Mutating a nanobody against a DUF4352 protein

The target is a DUF4352 domain-containing protein from Eubacteriales.

Target sequence: MLEKVGFELGEKKYVCISVRSTNGKPFDVTSAKYVLRNGEQEENLGTCEIMQKSDTETLLSALIQPMIKGGSYTLEFTYEIPPEILKHEVRIYVS

Starting nanobody, numbered sequentially along the chain: QVQLQESGGGLVQPGGSLRLSCAASGTDLGKHLVGWYRQAPGKERELVASIFSAGPTEYAESVEGRFTISRDNVKNTLYLQMNSLKPEDTAMYYCRDFNTRSWGQGTQVTVSS

Predicted starting complex, target first:
């Protein structure tokens, strides 16, 4: 809800989320993708880079460059820890 | 076939420096998320340095300011420059290409007073 990342128009940079084990058990993210939306328009999509920092922490990263100043951007991550398919959303503000 | 081969480890005194190399074949390190892990006896393997495919680097807090990760895209080789070495840096160091999920065989670094 309050998770937001700021961009200046024209910036291209990574947005990362950290996936952590809630019960201390190891896990493996087998795939991850992202969609950058402005309102309902899908502006960009792709595959995340998946960086396993430890058995219980993995970073998912999306390299994005929002093209519209002041848009209503959201960045949605979808990732798999089989059999689960999980989602996480980050708000993006472009100034 | 992806192959990663680490080299450059050895025995060094505290305060010394080493440069690790990871030569790659069958993959293009310059386009991938790549990094160095280390594992000390009795401890879990930990990521110490990485380069995102677009170039930004990250470091574990314990090595920041002392270690520098870099890559040479012409030689397809990943490096770890280790300065101001401490006994707690003693570990087997491993290179990883995260896109291919490949590991090297490791190179031992021992810092002994």

All structures and outcomes here are computed predictions, untested by experiment.

The first candidate is F52Y/E58H. Binder F52 rests against target Y14 and M51, while binder E58 only grazes target M51 and L59. Does F52Y/E58H improve binding, or is it a liability?

Prediction: It improves modelled binding. Y52 lies against target Y14, E49 and S61 and hydrogen-bonds to that serine, while H58 contacts target M51 and K53. The added hydroxyl, the closer fit of histidine, or both may help. This candidate becomes the reference, the best design so far, on which new mutations are made.

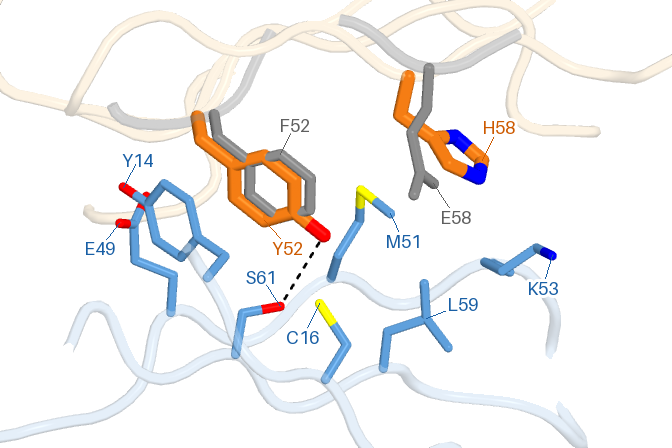
F52Y/E58H near target Y14, M51, K53 and S61, with old side chains gray, new ones orange and target residues blue. Here and below, any dashes link polar atoms that lie close in one sampled model; the description keeps to bonds found in a majority of the models.

Binder L33 touches target M51, and binder S53 hydrogen-bonds to target Y14 and E49. L33Q/S53L: keep or toss, binding-wise?

Prediction: Toss; expected binding worsens sharply. The candidate cannot be placed reliably on the target. Leucine lacks serine's hydroxyl and glutamine brings a polar group toward methionine, so either mutation could be responsible.

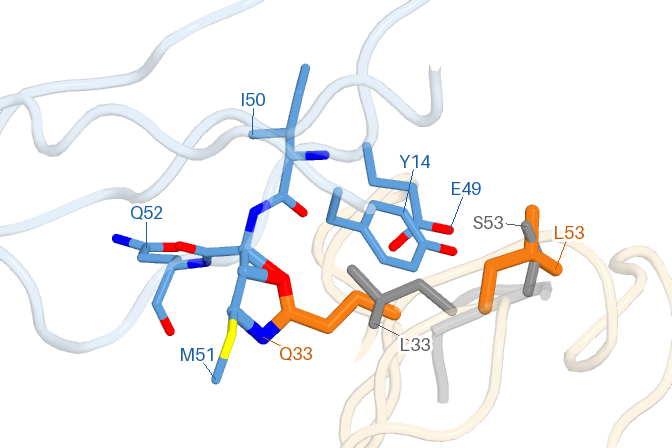
L33Q/S53L beside target Y14, E49 and M51.

Binder S50 makes only faint contact with target M51, while binder F98 packs against it. Should S50A/F98I be considered a downgrade from the reference?

Prediction: No, a large upgrade. A50 now sits against target M51, and I98 just brushes target I50. Binder L47 gains a backbone-to-backbone hydrogen bond with target K53, and binder R96 gains a hydrogen bond to target Q52. Alanine may suit the nonpolar methionine, and less bulk at 98 may let the chains settle together. Both mutations enter the reference.

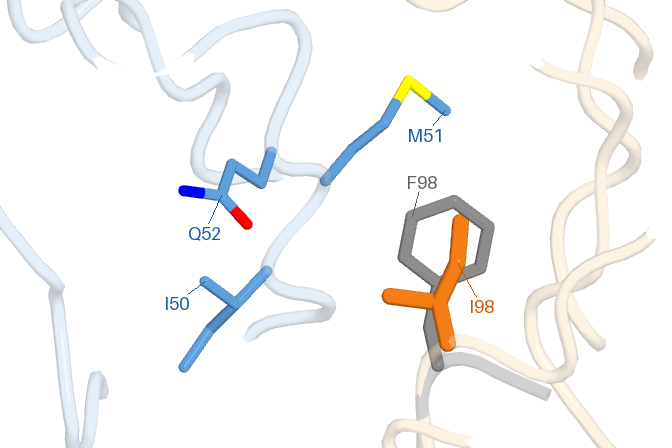
F98I with target I50, M51 and Q52.

Binder Y52 now spans target Y14, E49, M51 and S61. Binder A54 touches target Y14 and hydrogen-bonds to it through the backbone. Would Y52L/A54F be a stronger or a weaker candidate for binding?

Prediction: Much weaker, it seems. No dependable binding arrangement emerges. Leucine gives up tyrosine's ring and hydroxyl, and phenylalanine may be too large to fit beside target Y14.

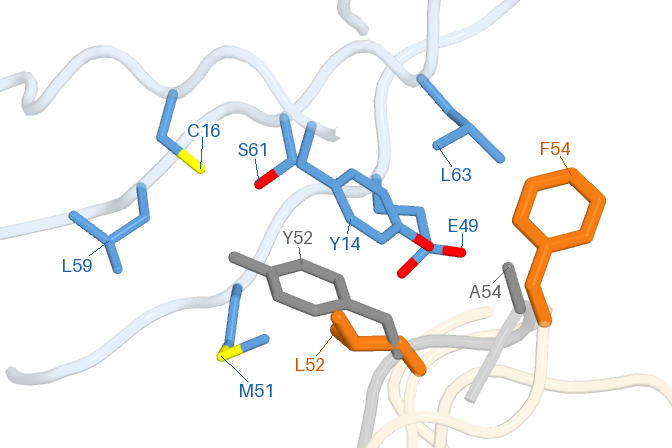
Y52L/A54F among target Y14, E49, M51 and S61.

Binder A50 and H58 both lean on target M51. If we introduce A50R/H58G, should we expect the binder to improve?

Prediction: No, expect a steep decline. The binder's placement becomes uncertain. A long, charged arginine may crowd the space that alanine fills, while glycine leaves no side chain to meet the methionine.

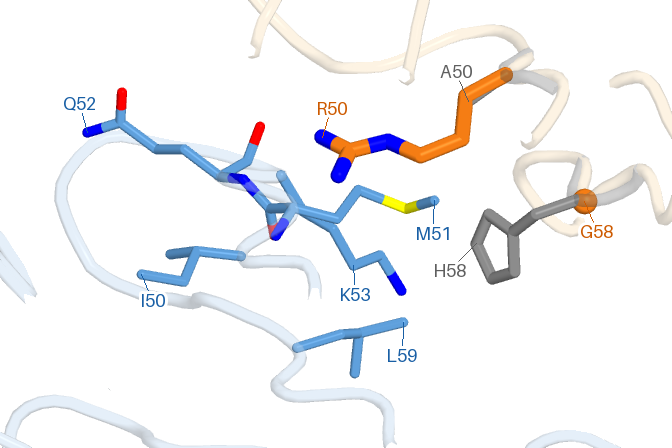
A50R/H58G overlaid on the reference pose, near target M51, K53 and L59.

Binder P56 rests on target Y14. Binder R101 forms a salt bridge with target D28 and a hydrogen bond to the backbone of target V29. Is P56Q/R101V a neutral change as far as binding goes?

Prediction: No, it is highly detrimental to modelled binding. Q56 still touches target Y14, but V101 makes no lasting contact, and the bond from R96 to target Q52 disappears. Losing these polar links is a plausible cause, though proline's rigidity may also matter.

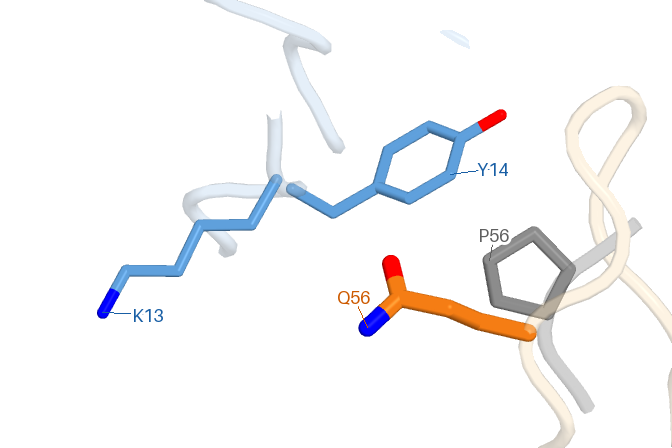
P56Q next to target K13 and Y14.

Binder Y52 hydrogen-bonds to target S61, and binder H58 contacts target M51. Does Y52F/H58D improve binding, or is it a liability?

Prediction: It is a liability. F52 keeps tyrosine's packing partners but loses the hydrogen bond. D58 still meets target M51 and adds a salt bridge to target K53, while A50 loses its contact with that methionine. The new charge pair apparently does not make up for the losses.

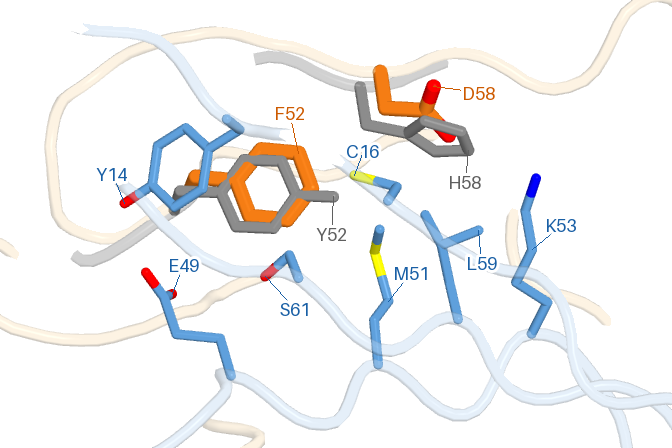
Y52F/H58D with target Y14, M51, K53 and S61.

Binder Y52 covers the patch around target Y14 and S61, while binder R101 holds target D28 and V29. Y52Q/R101K: keep or toss, binding-wise?

Prediction: Toss; computed binding is far worse. There is no trustworthy structure to inspect. Lysine preserves the positive charge, so suspicion falls more on exchanging a broad aromatic ring for flexible glutamine.

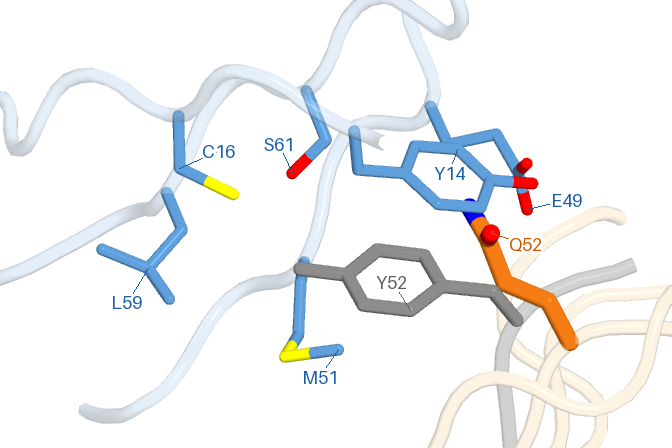
Y52Q overlaid on the reference pose, among target Y14, E49, M51 and S61.

Binder L33 lies against target M51, and binder R101 pairs with target D28. We would like to know whether L33N/R101I is a downgrade from the reference.

Prediction: Yes, a severe downgrade. The candidate finds no convincing position on the target. Asparagine is probably a poorer partner for methionine than leucine is, and isoleucine cannot form a salt bridge.

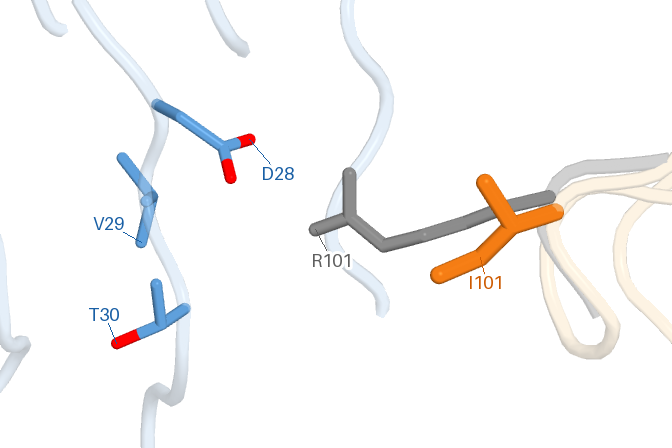
R101I overlaid on the reference pose, beside target D28, V29 and T30.

Binder A54 sits against target Y14, and binder H58 against target M51. Would A54W/H58I make a stronger or a weaker candidate for binding?

Prediction: Far weaker, it appears. The modelled complex is too uncertain to show new contacts. Both aromatic replacements for A54 occur in poor candidates, which suggests limited room there, although each comes with a second mutation.

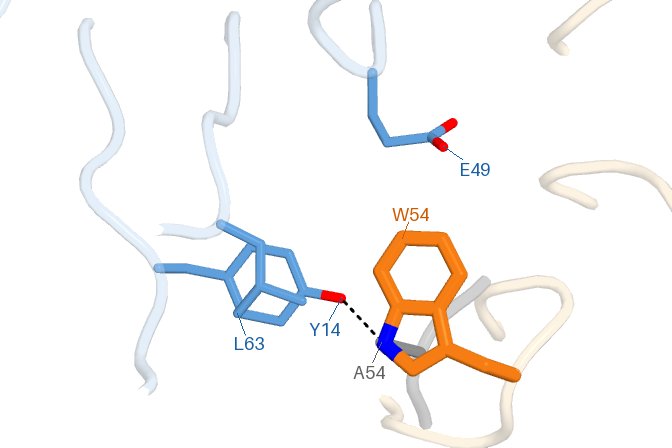
A54W near target Y14, E49 and L63.

Binder S53 hydrogen-bonds to target E49 through both side chain and backbone, and binder I98 skims target I50. If we introduce S53D/I98L, should we expect an improvement?

Prediction: No, expect a large decline. L98 reaches target M51 and D53 hydrogen-bonds to target Y14, but the aspartate also puts a negative charge close to target E49. A54 loses its backbone bond to target Y14. Repulsion between the two acids may unsettle this binder loop.

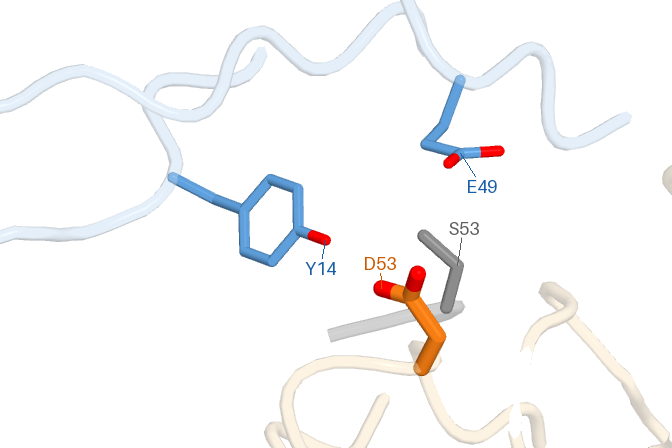
S53D with target Y14 and E49.

Binder N99 has no persistent contact with the target, whereas binder R101 engages target D28 and the backbone of target V29. Is N99S/R101K neutral as far as binding goes?

Prediction: No, it benefits modelled binding. K101 keeps the salt bridge to target D28 without the backbone bond, and S99 also lacks a steady partner. These contacts do not explain the gain. Lysine is evidently acceptable here, which points toward Y52Q as the trouble in Y52Q/R101K. Both N99S and R101K join the reference.

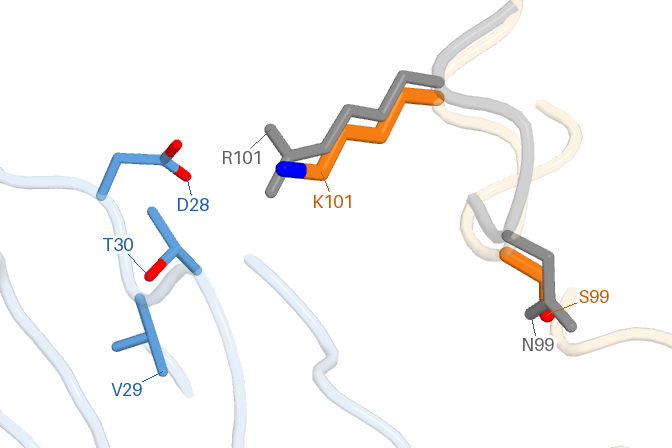
N99S/R101K with target D28, V29 and T30.

Binder Y52 contacts target Y14, E49, M51 and S61, and binder K101 pairs with target D28. Does Y52V/K101H improve binding, or is it a liability?

Prediction: It is a serious liability. No reliable complex results. Valine is probably too short to span tyrosine's patch, and histidine, mostly uncharged at neutral pH, is a doubtful substitute for lysine.

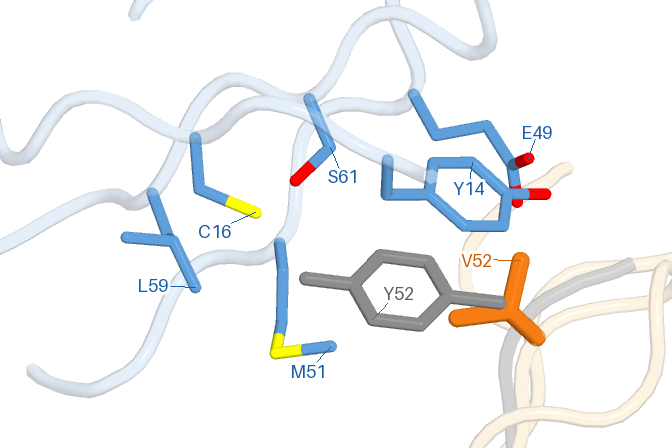
Y52V overlaid on the reference pose, near target Y14, M51 and S61.

Binder Y52 bonds to target S61, and in the current reference binder I98 rests against target M51. Y52F/I98F restores both starting residues: keep or toss, binding-wise?

Prediction: Toss; expected binding worsens. F98 still touches target M51, but F52 loses the bond to target S61 and the contact with target E49. The links from R96 to target Q52 and from K101 to target D28 also vanish. Both candidates containing Y52F decline, suggesting that the hydroxyl is useful, though neither isolates it.

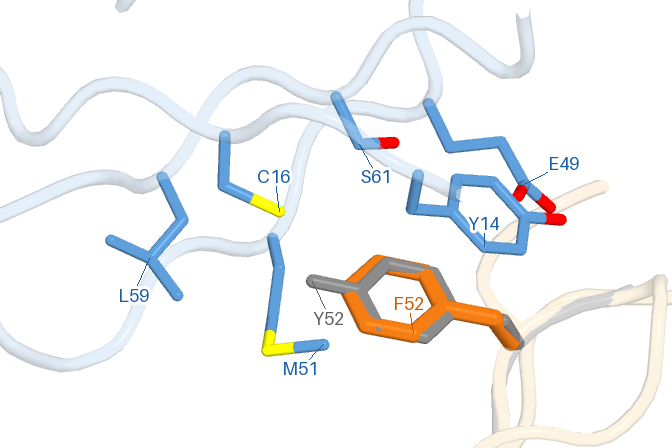
Y52F among target Y14, E49, M51 and S61.

Binder R96 hydrogen-bonds to target Q52, and binder K101 forms a salt bridge with target D28. Should R96L/K101S count as a downgrade from the reference?

Prediction: Yes, a major downgrade. Where the binder would sit is unclear. Leucine's side chain cannot hydrogen-bond and serine is short and uncharged, so the pair probably removes two polar anchors at once.

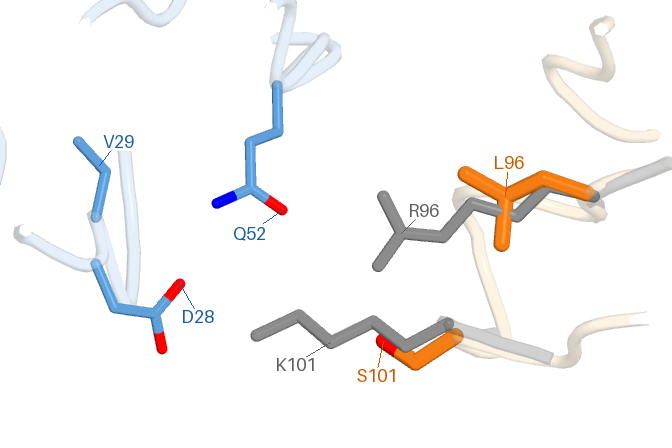
R96L/K101S overlaid on the reference pose, with target D28, V29 and Q52.

Binder A50 tucks against target M51, while binder R96 bonds to target Q52. Would A50Y/R96N be a stronger or a weaker candidate for binding?

Prediction: Much weaker, it seems. The binder shifts, with Y50 meeting target L59 and N96 scarcely reaching target M51. Binder Y37 and I98 gain contacts with target M51 and I50, respectively, and binder E44 moves away from the like-charged target D55. However, L47 loses its backbone bond to target K53, and Y52 leaves target M51. Tyrosine's bulk may push the binder out of place, while asparagine may be too short to replace arginine.

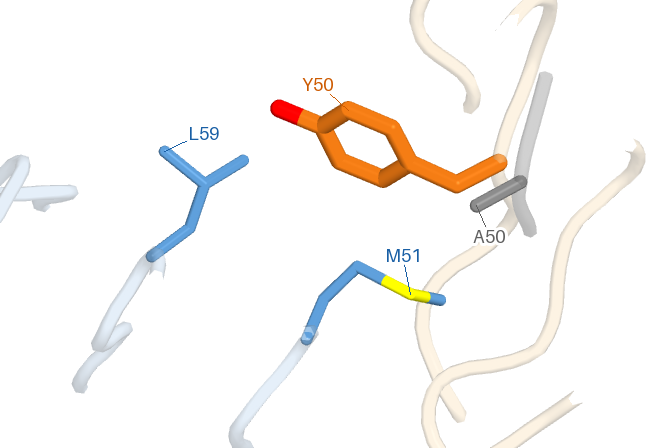
A50Y beside target M51 and L59.

Binder H58 touches target M51, and binder K101 offsets the charge of target D28. If we introduce H58E/K101Y, should we expect the binder to improve?

Prediction: No, expect a sharp decline. E58 contacts target M51 and L59, while Y101 loses the salt bridge and only grazes target I50. S53 loses its bonds to target E49, and A54 its backbone bond to target Y14. The two changes in charge may disturb the fit well beyond their own positions.

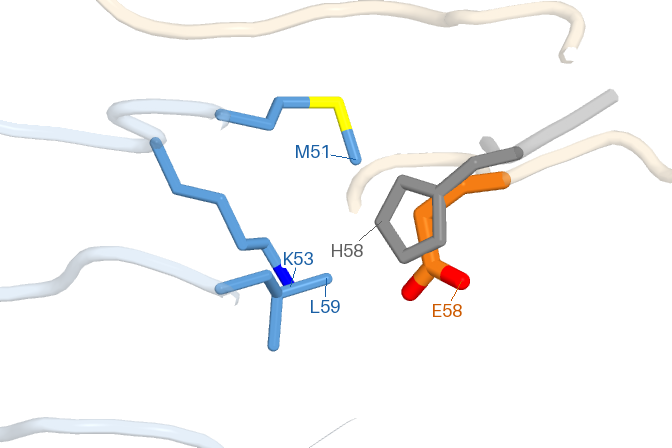
H58E with target M51, K53 and L59.

Binder S53 hydrogen-bonds to target Y14 and E49, and binder P56 lies against the same tyrosine. Is S53G/P56D a neutral change for binding?

Prediction: No, it is very detrimental to computed binding. The candidate has no well-defined position on the target. Glycine removes a bonding hydroxyl, and adding it while removing proline probably loosens the loop.

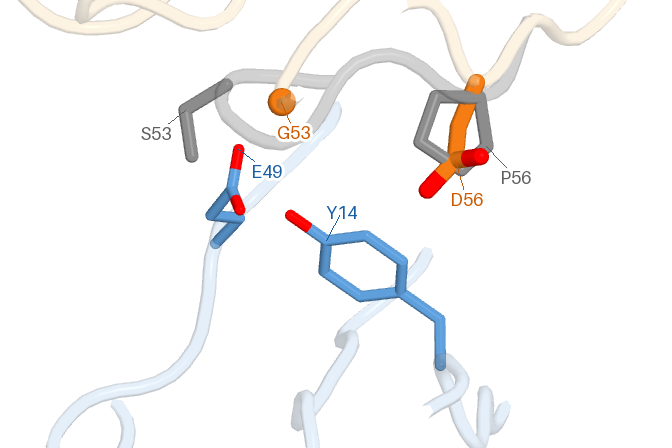
S53G/P56D overlaid on the reference pose, near target Y14 and E49.

Binder L33 contacts target M51, and binder K101 pairs with target D28. Does L33I/K101M improve binding, or is it a liability?

Prediction: It is a large liability. I33 preserves the contact with target M51, but M101 finds no stable partner, and Y52 loses touch with target E49. Methionine resembles lysine in shape but has no charge, so the missing salt bridge is a likely cause, although isoleucine's branching could contribute.

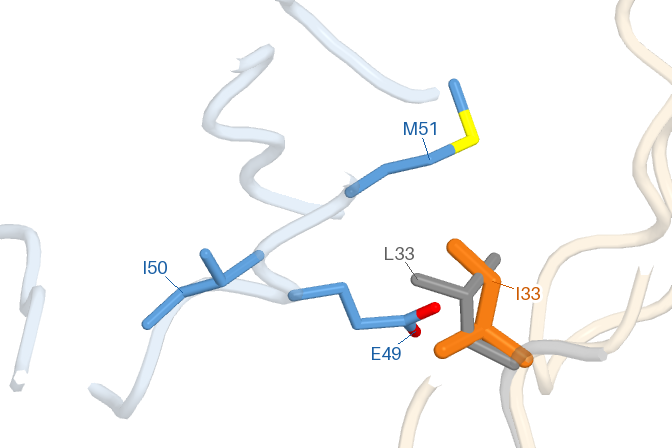
L33I beside target E49, I50 and M51.

The best design overall carries S50A/F52Y/E58H/F98I/N99S/R101K. It is predicted to be far better than the starting nanobody, and its interface is modelled with confidence.

Final sequence: QVQLQESGGGLVQPGGSLRLSCAASGTDLGKHLVGWYRQAPGKERELVAAIYSAGPTHYAESVEGRFTISRDNVKNTLYLQMNSLKPEDTAMYYCRDISTKSWGQGTQVTVSS

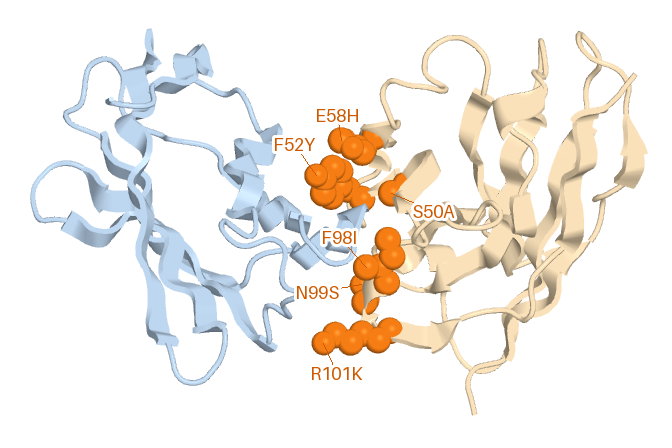
The whole final complex, with the target pale blue, the binder pale orange and side chains that differ from the start as orange spheres.

The predictions favor a binder that surrounds target M51 with close packing, supplied here by L33, L47, A50, Y52, H58 and I98. Position 50 appears to need a small side chain, and position 52 a tyrosine, whose ring covers several strand residues while its hydroxyl reaches target S61. Beside target Y14 and E49, the favored loop has a hydrogen-bonding serine at 53, a small alanine at 54 and proline at 56.

The favored polar links run from binder Y37 and R96 to target Q52, from the backbone of binder L47 to that of target K53, and from a lysine or arginine at binder position 101 to target D28.

Because the mutations come in pairs, these preferences for single positions remain inferences. With that caution, the predictions favor avoiding bulk at binder positions 50 and 54, polar replacements at 33, a nonaromatic residue at 52, acidic residues at 53 and 58, and the loss of either arginine at 96 or the positive charge at 101.